# Minibinder variants against a Bacillales group-specific protein

The target was a group-specific protein from Bacillales.

Target sequence: MGNIYSAQNIAAYFIYELNEQRVFINSEALQHLLAKVEMDWKSRFGHSAFSENVSSLTTSKYAVKEVYEAYKECGECHLQIPAKEWHLEYGKFQLVHRPYGVPAFTADEQMLINNIIAKYREVILKKVS

Starting minibinder: GKSIREQLRELLEGLSDEELFKIGKEAAEEWGVDWDDTQIMFAVELAPDDFKSEEFLRLLLKAAKKFKAQ

Predicted complex (target, then binder):
């Protein structure tokens, strides 16, 4: 089946998870991870994972423009926390600026994401050894 | 002179995924790593900007120069 998520939330998952594993991730790497999600999700579930439009990294600087815009000012530096969104704080009528949340992946979706992370992790750790 | 990273960016710019894969696979085989197609593409596409290991970068540069000489 495969659900559809915002690329901002999937990006947040990669950032949190790779930081938990102490693996380097910057804006460019994030775009390549999203591109791999697009490819594997379409192969597994028959449609895009993303609510946003997806571009080809062979013809543009990004897989998902909205995520690119959110992180481009970070340059080549490691991403420690996700980009922030405006959120209405419960209990008071007040907007707060907080990091994007992560998706509640199904088991099949989580397996797909974990496989991508594992392959990426192996490459990154070998490159620095 | 140009750094290895600058040379790689110039040589790899504009290449198709198939061309990049061929270059990355040759470098990975010479380095002796057991990577699948996905990992080879991660390594090639991120190598010019994100790699710190000069050993793989030198092998990738060698493979890229060989490819361009054809």
């Amino acid at each position: 089946m495969g659900n559809i998520y915002s690329a901002q939330n999937i990006a947040a998952y990669f950032i949190y998870e790779l930081n938990e594993q102490r693996v380097f991730i910057n804006s460019e790497a994030l775009q390549h991870l999203l591109a791999k999600v697009e490819m594997d999700w379409k192969s597994r579930f028959g449609h895009s994972a993303f609510s946003e439009n997806v571009s080809s990294l062979t013809t543009s600087k990004y897989a998902v423009k909205e995520v690119y815009e959110a992180y481009k000012e970070c340059g080549e530096c490691h991403l420690q926390i996700p980009a922030k969104e405006w959120h209405l704080e419960y209990g008071k009528f007040q907007l707060v600026h907080r990091p994007y949340g992560v998706p509640a992946f199904t088991a099949d979706e989580q397996m797909l994401i974990n496989n991508i992370i594992a392959k990426y992790r192996e490459v990154i750790l070998k490159k620095v050894s | 002179g140009k750094s290895i990273r600058e040379q790689l960016r110039e040589l790899l710019e504009g290449l198709s995924d198939e061309e990049l894969f061929k270059i990355g696979k040759e470098a990975a085989e010479e380095w002796g790593v057991d990577w699948d197609d996905t990992q080879i593409m991660f390594a090639v596409e991120l190598a010019p900007d994100d790699f710190k290991s000069e050993e793989f970068l030198r092998l990738l540069l060698k493979a890229a120069k060989k490819f361009k000489a054809q």

Every complex described here was modelled, and every binding outcome was predicted from those models, not measured.

## Phe42→Gln

Phe42→Gln, in the binder's third helix, came out far behind the starting design in the prediction. The phenylalanine had rested against target His32, Leu33, Lys36, Lys119, Tyr120 and Val123. With glutamine, the binder could not be placed reliably, probably because a polar amide was a poor substitute for a broad ring on this largely nonpolar surface. The starting design remained the incumbent.

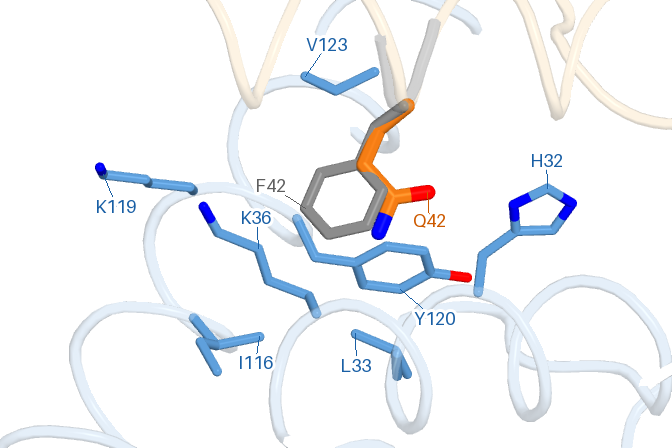
Phe42→Gln laid onto the earlier pose, with the old side chain gray, the new one orange and target residues, including Leu33, Lys36 and Tyr120, blue. Throughout, dashed lines are the polar contacts of just the one model drawn; the discussion ignores those that don't recur across predictions.

## Trp35→Met/Thr38→Trp

With Trp35→Met/Thr38→Trp, the modelled interaction got much weaker. Binder Trp35, in a loop, had lain against target Val123 and Lys126, while Thr38, in the third helix, had touched target Lys119 and hydrogen-bonded to Lys36. No dependable complex emerged. Either the lost ring at position 35 or the added bulk at 38 could have been responsible.

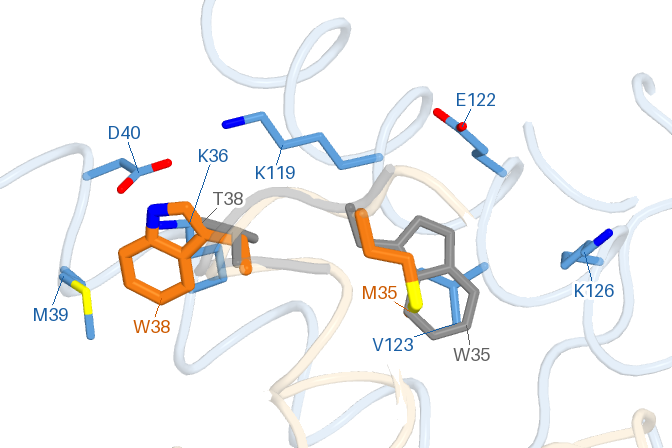
Trp35→Met/Thr38→Trp overlaid on the earlier pose, beside target Lys36, Lys119, Val123 and Lys126.

## Thr38→Asp/Asp50→Val

The design carrying Thr38→Asp/Asp50→Val was far superior by the score and became the incumbent. Where threonine had offered a hydrogen bond, binder Asp38 formed salt bridges with target Lys36 and Lys119. In a binder loop, Val50 kept the contact with target Phe24 and gave up a hydrogen bond to Asn26, but it also removed a negative charge near target Glu28. Elsewhere, binder Leu46 gained target Tyr120, and binder Phe42 lost target Val123. Both edits plausibly improved the match of charges, although neither was tested alone.

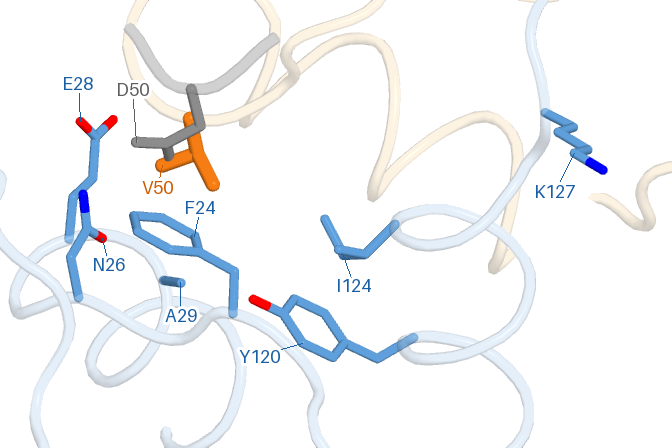
Asp50→Val with target Phe24, Asn26 and Glu28.

## Glu45→Lys/Val50→Asn

Glu45→Lys/Val50→Asn fell far behind the new incumbent in the prediction. Binder Glu45, in the third helix, had leaned on target His32, and binder Val50 on target Phe24. The variant's placement was too uncertain to read contacts from. The charge reversal beside the histidine, the polar amide beside the phenyl ring, or both may have done the damage.

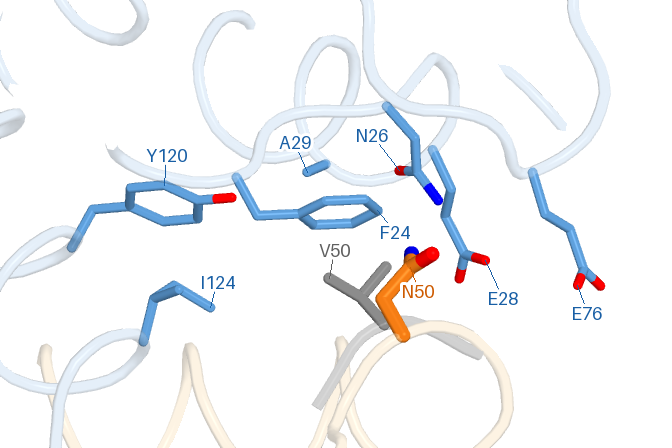
Val50→Asn set on the earlier pose, near target Phe24, Asn26 and Glu28.

## Leu46→Pro

Leu46→Pro, in the third helix, made the modelled interaction much weaker. The leucine had fitted against target Glu28, Ala29, His32 and Tyr120, and the proline variant found no convincing binding mode. Proline lacks both leucine's reach and the backbone NH used in helical hydrogen bonding, so it probably cost packing and may have distorted the helix too.

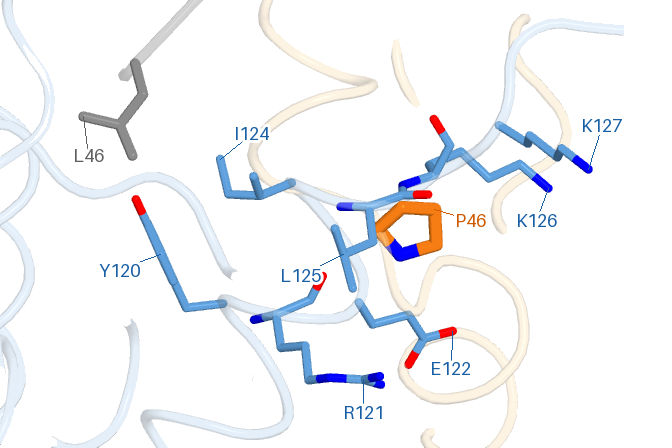
Leu46→Pro superimposed on the earlier pose, with target Tyr120, Ile124 and Lys127.

## Glu55→Leu

Glu55→Leu, in the binder's fourth helix, proved far inferior by the score. The glutamate had only grazed target Val128, and the leucine made no lasting contact with the target. The contacts did not explain so large a loss.

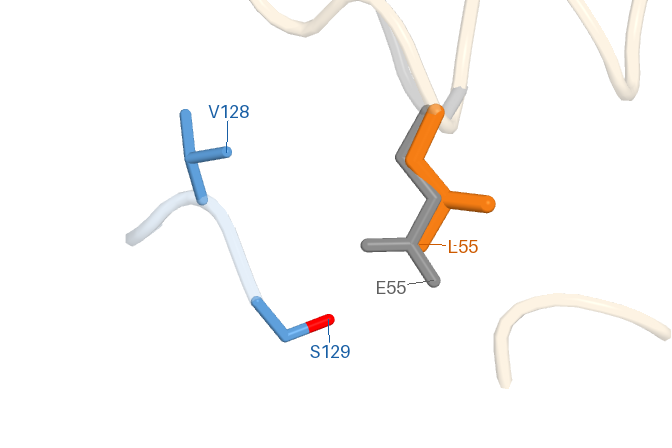
Glu55→Leu with target Val128 and Ser129.

## Val50→Tyr

The prediction put Val50→Tyr far behind the incumbent. Tyrosine still met target Phe24, but the neighbouring binder Asp49 no longer rested on target Glu28. Touching the phenyl ring was evidently not enough: the larger, hydroxyl-bearing side chain may have shifted a loop that sat better with compact valine.

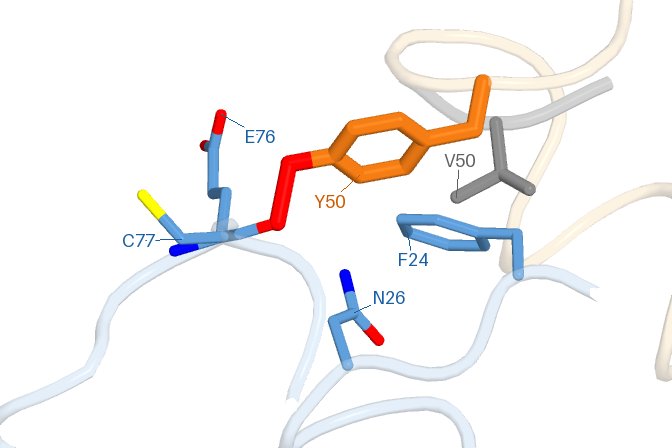
Val50→Tyr near target Phe24, Asn26 and Glu76, with the old binder laid onto the new pose.

## Trp31→Tyr

Trp31→Tyr, in the second helix, left the modelled interaction essentially unchanged and was not carried forward. Tryptophan had pressed against target Lys126, whereas tyrosine only brushed Lys126, Lys127 and Val128. The position appeared to tolerate a smaller aromatic side chain with looser contacts.

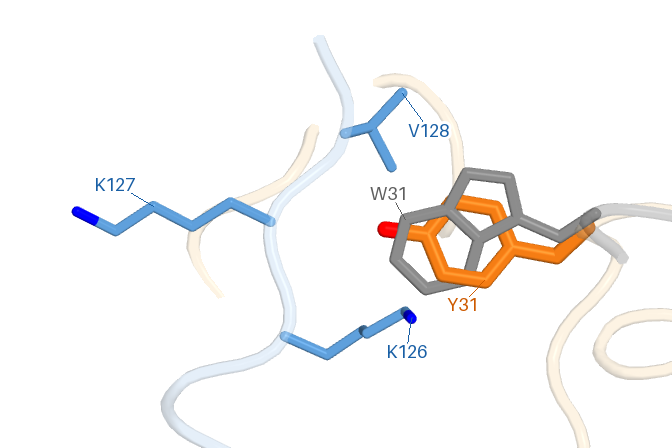
Trp31→Tyr beside target Lys126, Lys127 and Val128.

## Ser53→Asp

Ser53→Asp came out about level in the prediction, and the incumbent stayed. Before and after, this binder loop residue made only glancing contact with target Val128. The added negative charge found no partner on the target, which probably accounted for the lack of effect.

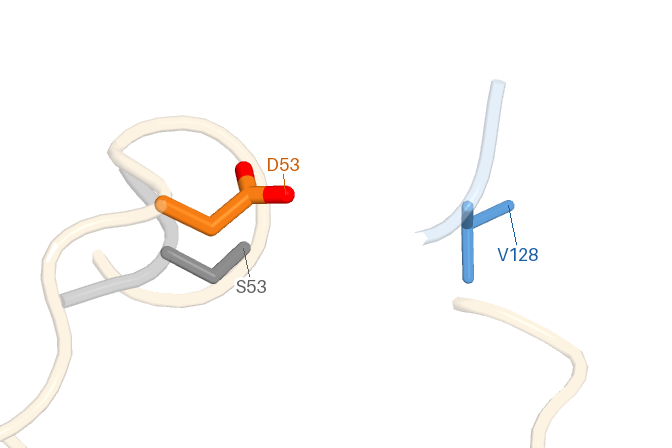
Ser53→Asp next to target Val128.

## Leu46→Arg/Phe51→Glu

By the score, Leu46→Arg/Phe51→Glu was far inferior. Binder Leu46 had occupied the patch around target Ala29, His32 and Tyr120, and binder Phe51, in a loop, had lain on target Val123. The variant gave no trustworthy arrangement of the chains. Charged groups are costly to pull out of water onto nonpolar surfaces, which could explain the result, though the edits' shares could not be separated.

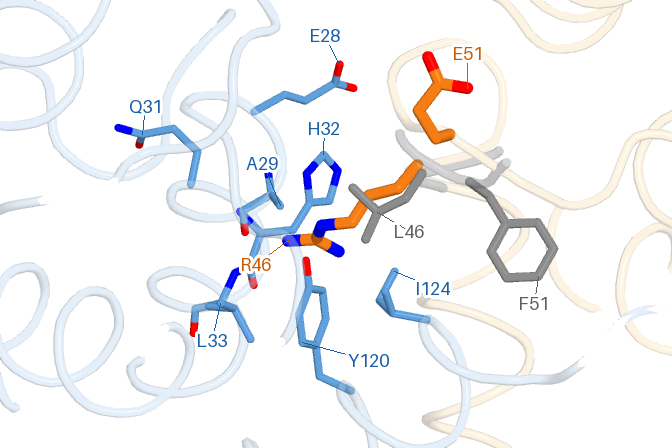
Leu46→Arg/Phe51→Glu placed on the earlier pose, with target Glu28, Ala29, His32, Tyr120 and Ile124.

## Trp35→Met

The modelled interaction got much weaker with Trp35→Met alone. Methionine kept the contact with target Lys126 but lost target Val123, although binder Phe42 regained that valine. A thin, flexible chain apparently could not cover the surface that the flat indole had spanned. This edit might therefore have sufficed to cause the loss in its earlier pairing with Thr38→Trp.

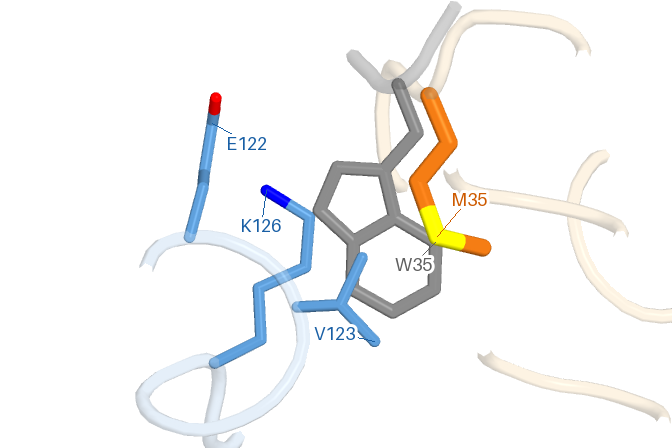
Trp35→Met with target Glu122, Val123 and Lys126.

## Glu55→Asp

Glu55→Asp roughly tied with the incumbent by the score and was not kept. Aspartate settled against target Val128, which glutamate had only skimmed. Taken with the leucine result, this suggested that an acidic or polar side chain mattered more at binder position 55 than the contact itself.

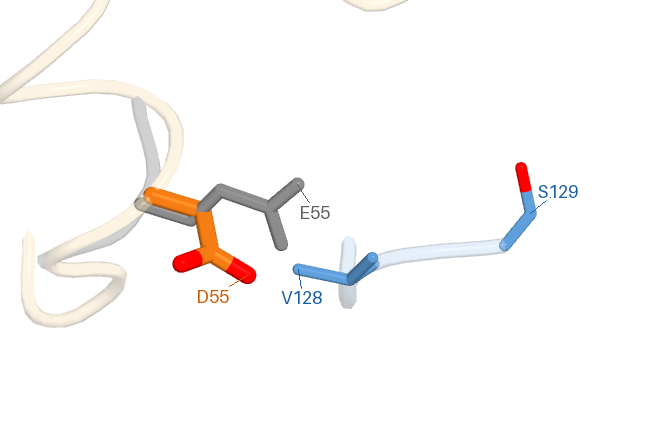
Glu55→Asp beside target Val128 and Ser129.

## Phe42→Ser

Phe42→Ser finished far behind in the prediction. In the incumbent, the ring had sat against target Leu33, Lys36 and Tyr120; with serine, the binder's position was uncertain. As with glutamine, a polar replacement presumably left the nonpolar surface between the target's helices poorly covered.

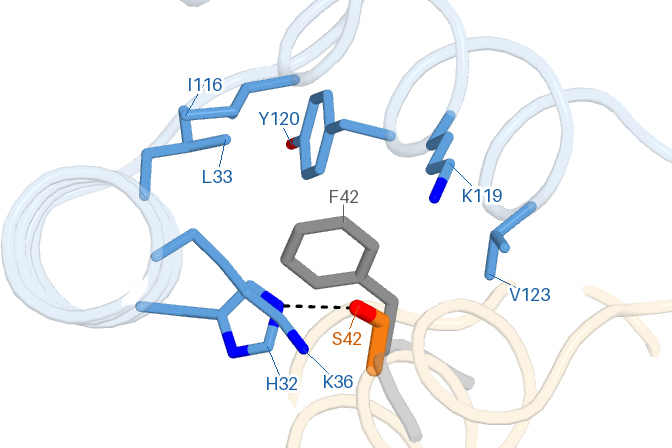
Phe42→Ser among target His32, Leu33, Lys36 and Tyr120.

## Leu46→Thr/Asp49→Tyr

Combining Leu46→Thr/Asp49→Tyr weakened the modelled interaction greatly. Binder Thr46 held on to target His32 but lost Glu28, Ala29 and Tyr120. In the following binder loop, Tyr49 removed a negative charge near target Glu28 and Glu76, stayed against Glu28 and made a backbone hydrogen bond with target Asn26. Binder Trp31 also picked up target Lys127. Lost leucine packing may have outweighed these apparent gains, but a penalty from the tyrosine could not be excluded.

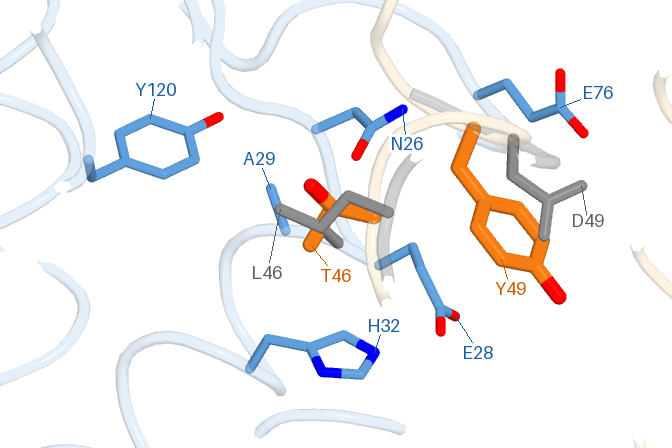
Leu46→Thr/Asp49→Tyr with target Asn26, Glu28, His32, Glu76 and Tyr120.

## Val50→Arg

Val50→Arg gave a design far inferior by the score. Valine had rested on target Phe24, and with arginine no reliable docking was found. A long, charged side chain seemed ill suited to that ring, even with acidic target residues nearby. All the variants at binder position 50 were consistent with a preference for something small and nonpolar.

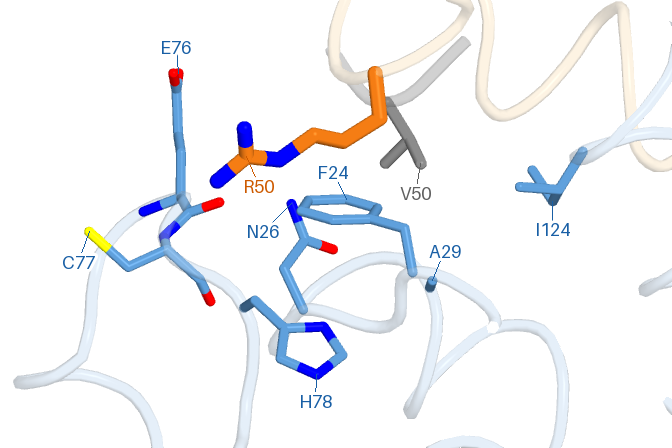
Val50→Arg overlaid on the earlier pose, near target Phe24, Asn26 and Glu76.

## Phe51→Ile

Phe51→Ile came out ahead in the prediction and was carried forward in the new incumbent. Phenylalanine had lain against target Val123, whereas isoleucine only lightly touched Val123 and Ile124, so closer contact did not explain the gain. A smaller side chain that stayed nonpolar, unlike the earlier glutamate, may have let the loop settle more easily.

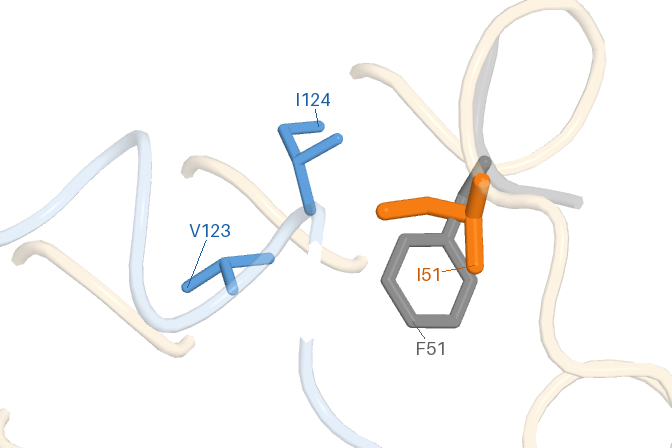
Phe51→Ile beside target Val123 and Ile124.

## Arg9→His/Phe42→Leu

With Arg9→His/Phe42→Leu, the modelled interaction became much weaker than the incumbent's. Binder Arg9, in the first helix, had formed a salt bridge with target Glu76, while histidine made no persistent contact. Binder Phe42 had covered target Leu33, Lys36, Lys119, Tyr120 and Val123, while leucine scarcely reached Tyr120. Binder Leu46 also lost target Glu28. Nonpolar character alone may be insufficient at position 42, although the missing salt bridge could also have contributed.

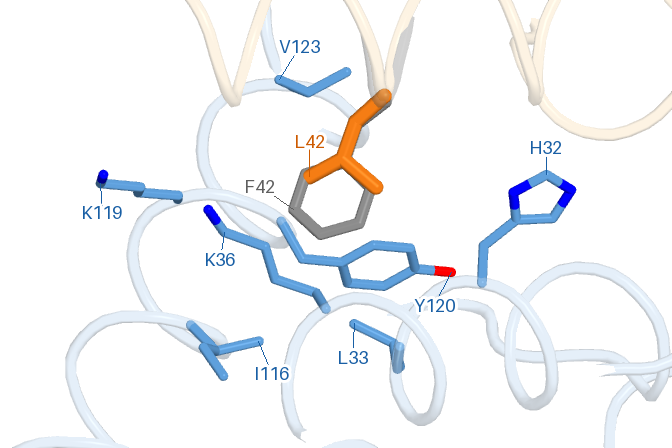
Phe42→Leu with target Leu33, Lys36, Lys119, Tyr120 and Val123.

## Glu45→Ser

Glu45→Ser was superior by the score, and the design became the incumbent. Glutamate had lain against target His32 and hydrogen-bonded to it; serine made only faint contact with target Glu28 and His32. Losing that bond did not account for an improvement. One possibility was that removing a negative charge near the target's Glu28 repaid the loss, without the length and positive charge of the lysine tried earlier.

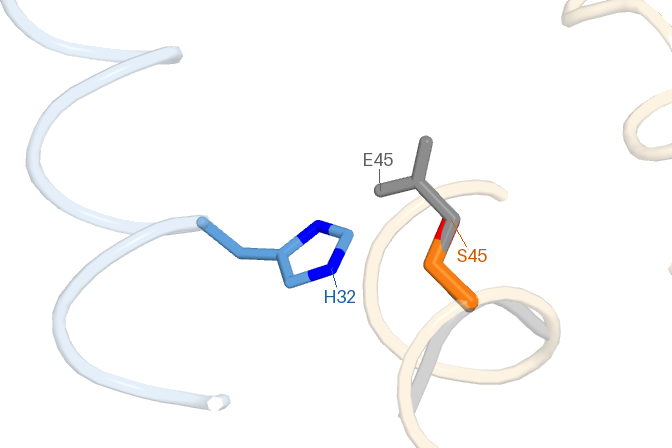
Glu45→Ser next to target His32.

## The final design

The best design carried Thr38→Asp/Glu45→Ser/Asp50→Val/Phe51→Ile and came out far ahead of the start in the prediction, with a confidently modelled interface.

Final sequence: GKSIREQLRELLEGLSDEELFKIGKEAAEEWGVDWDDDQIMFAVSLAPDVIKSEEFLRLLLKAAKKFKAQ

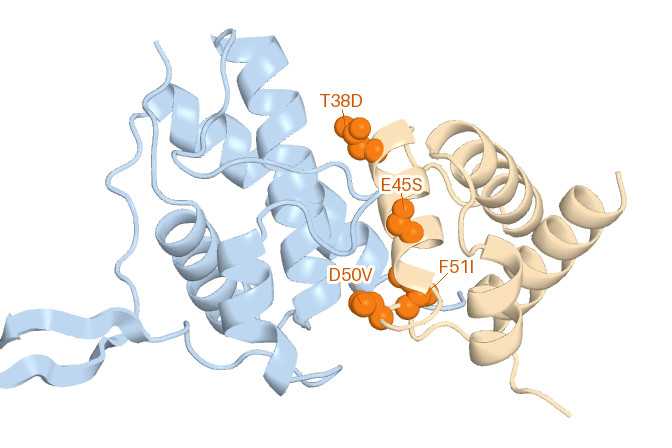
The whole final complex, with the target pale blue, the binder pale orange and the side chains that differ from the start as orange spheres.

## What this target wants from a binder

The predictions favor a nonpolar core built on the binder's third helix and adjoining loops. It needs an aromatic ring at binder position 42 against target His32, Leu33, Lys36, Tyr120 and Val123, leucine at 46 against target Glu28, Ala29, His32 and Tyr120, and tryptophan at 35 across target Val123 and Lys126. Compact nonpolar side chains are favored in the loop after that helix, with valine at 50 on target Phe24 and isoleucine at 51.

Around this core, the favored design pairs opposite charges: binder Asp36 with target Lys119, binder Asp38 with target Lys36 and Lys119, and binder Arg9 with target Glu76, although no edit tested these in isolation. Serine is preferred to glutamate at binder position 45, while 31 tolerates tyrosine and 53 and 55 tolerate aspartate.

The predictions argue against polar residues at binder position 42, proline at 46, methionine at 35, bulky or charged residues at 50 and leucine at 55. Arginine or threonine at 46, glutamate at 51 and lysine at 45 also look unfavorable, on the weaker evidence of paired edits.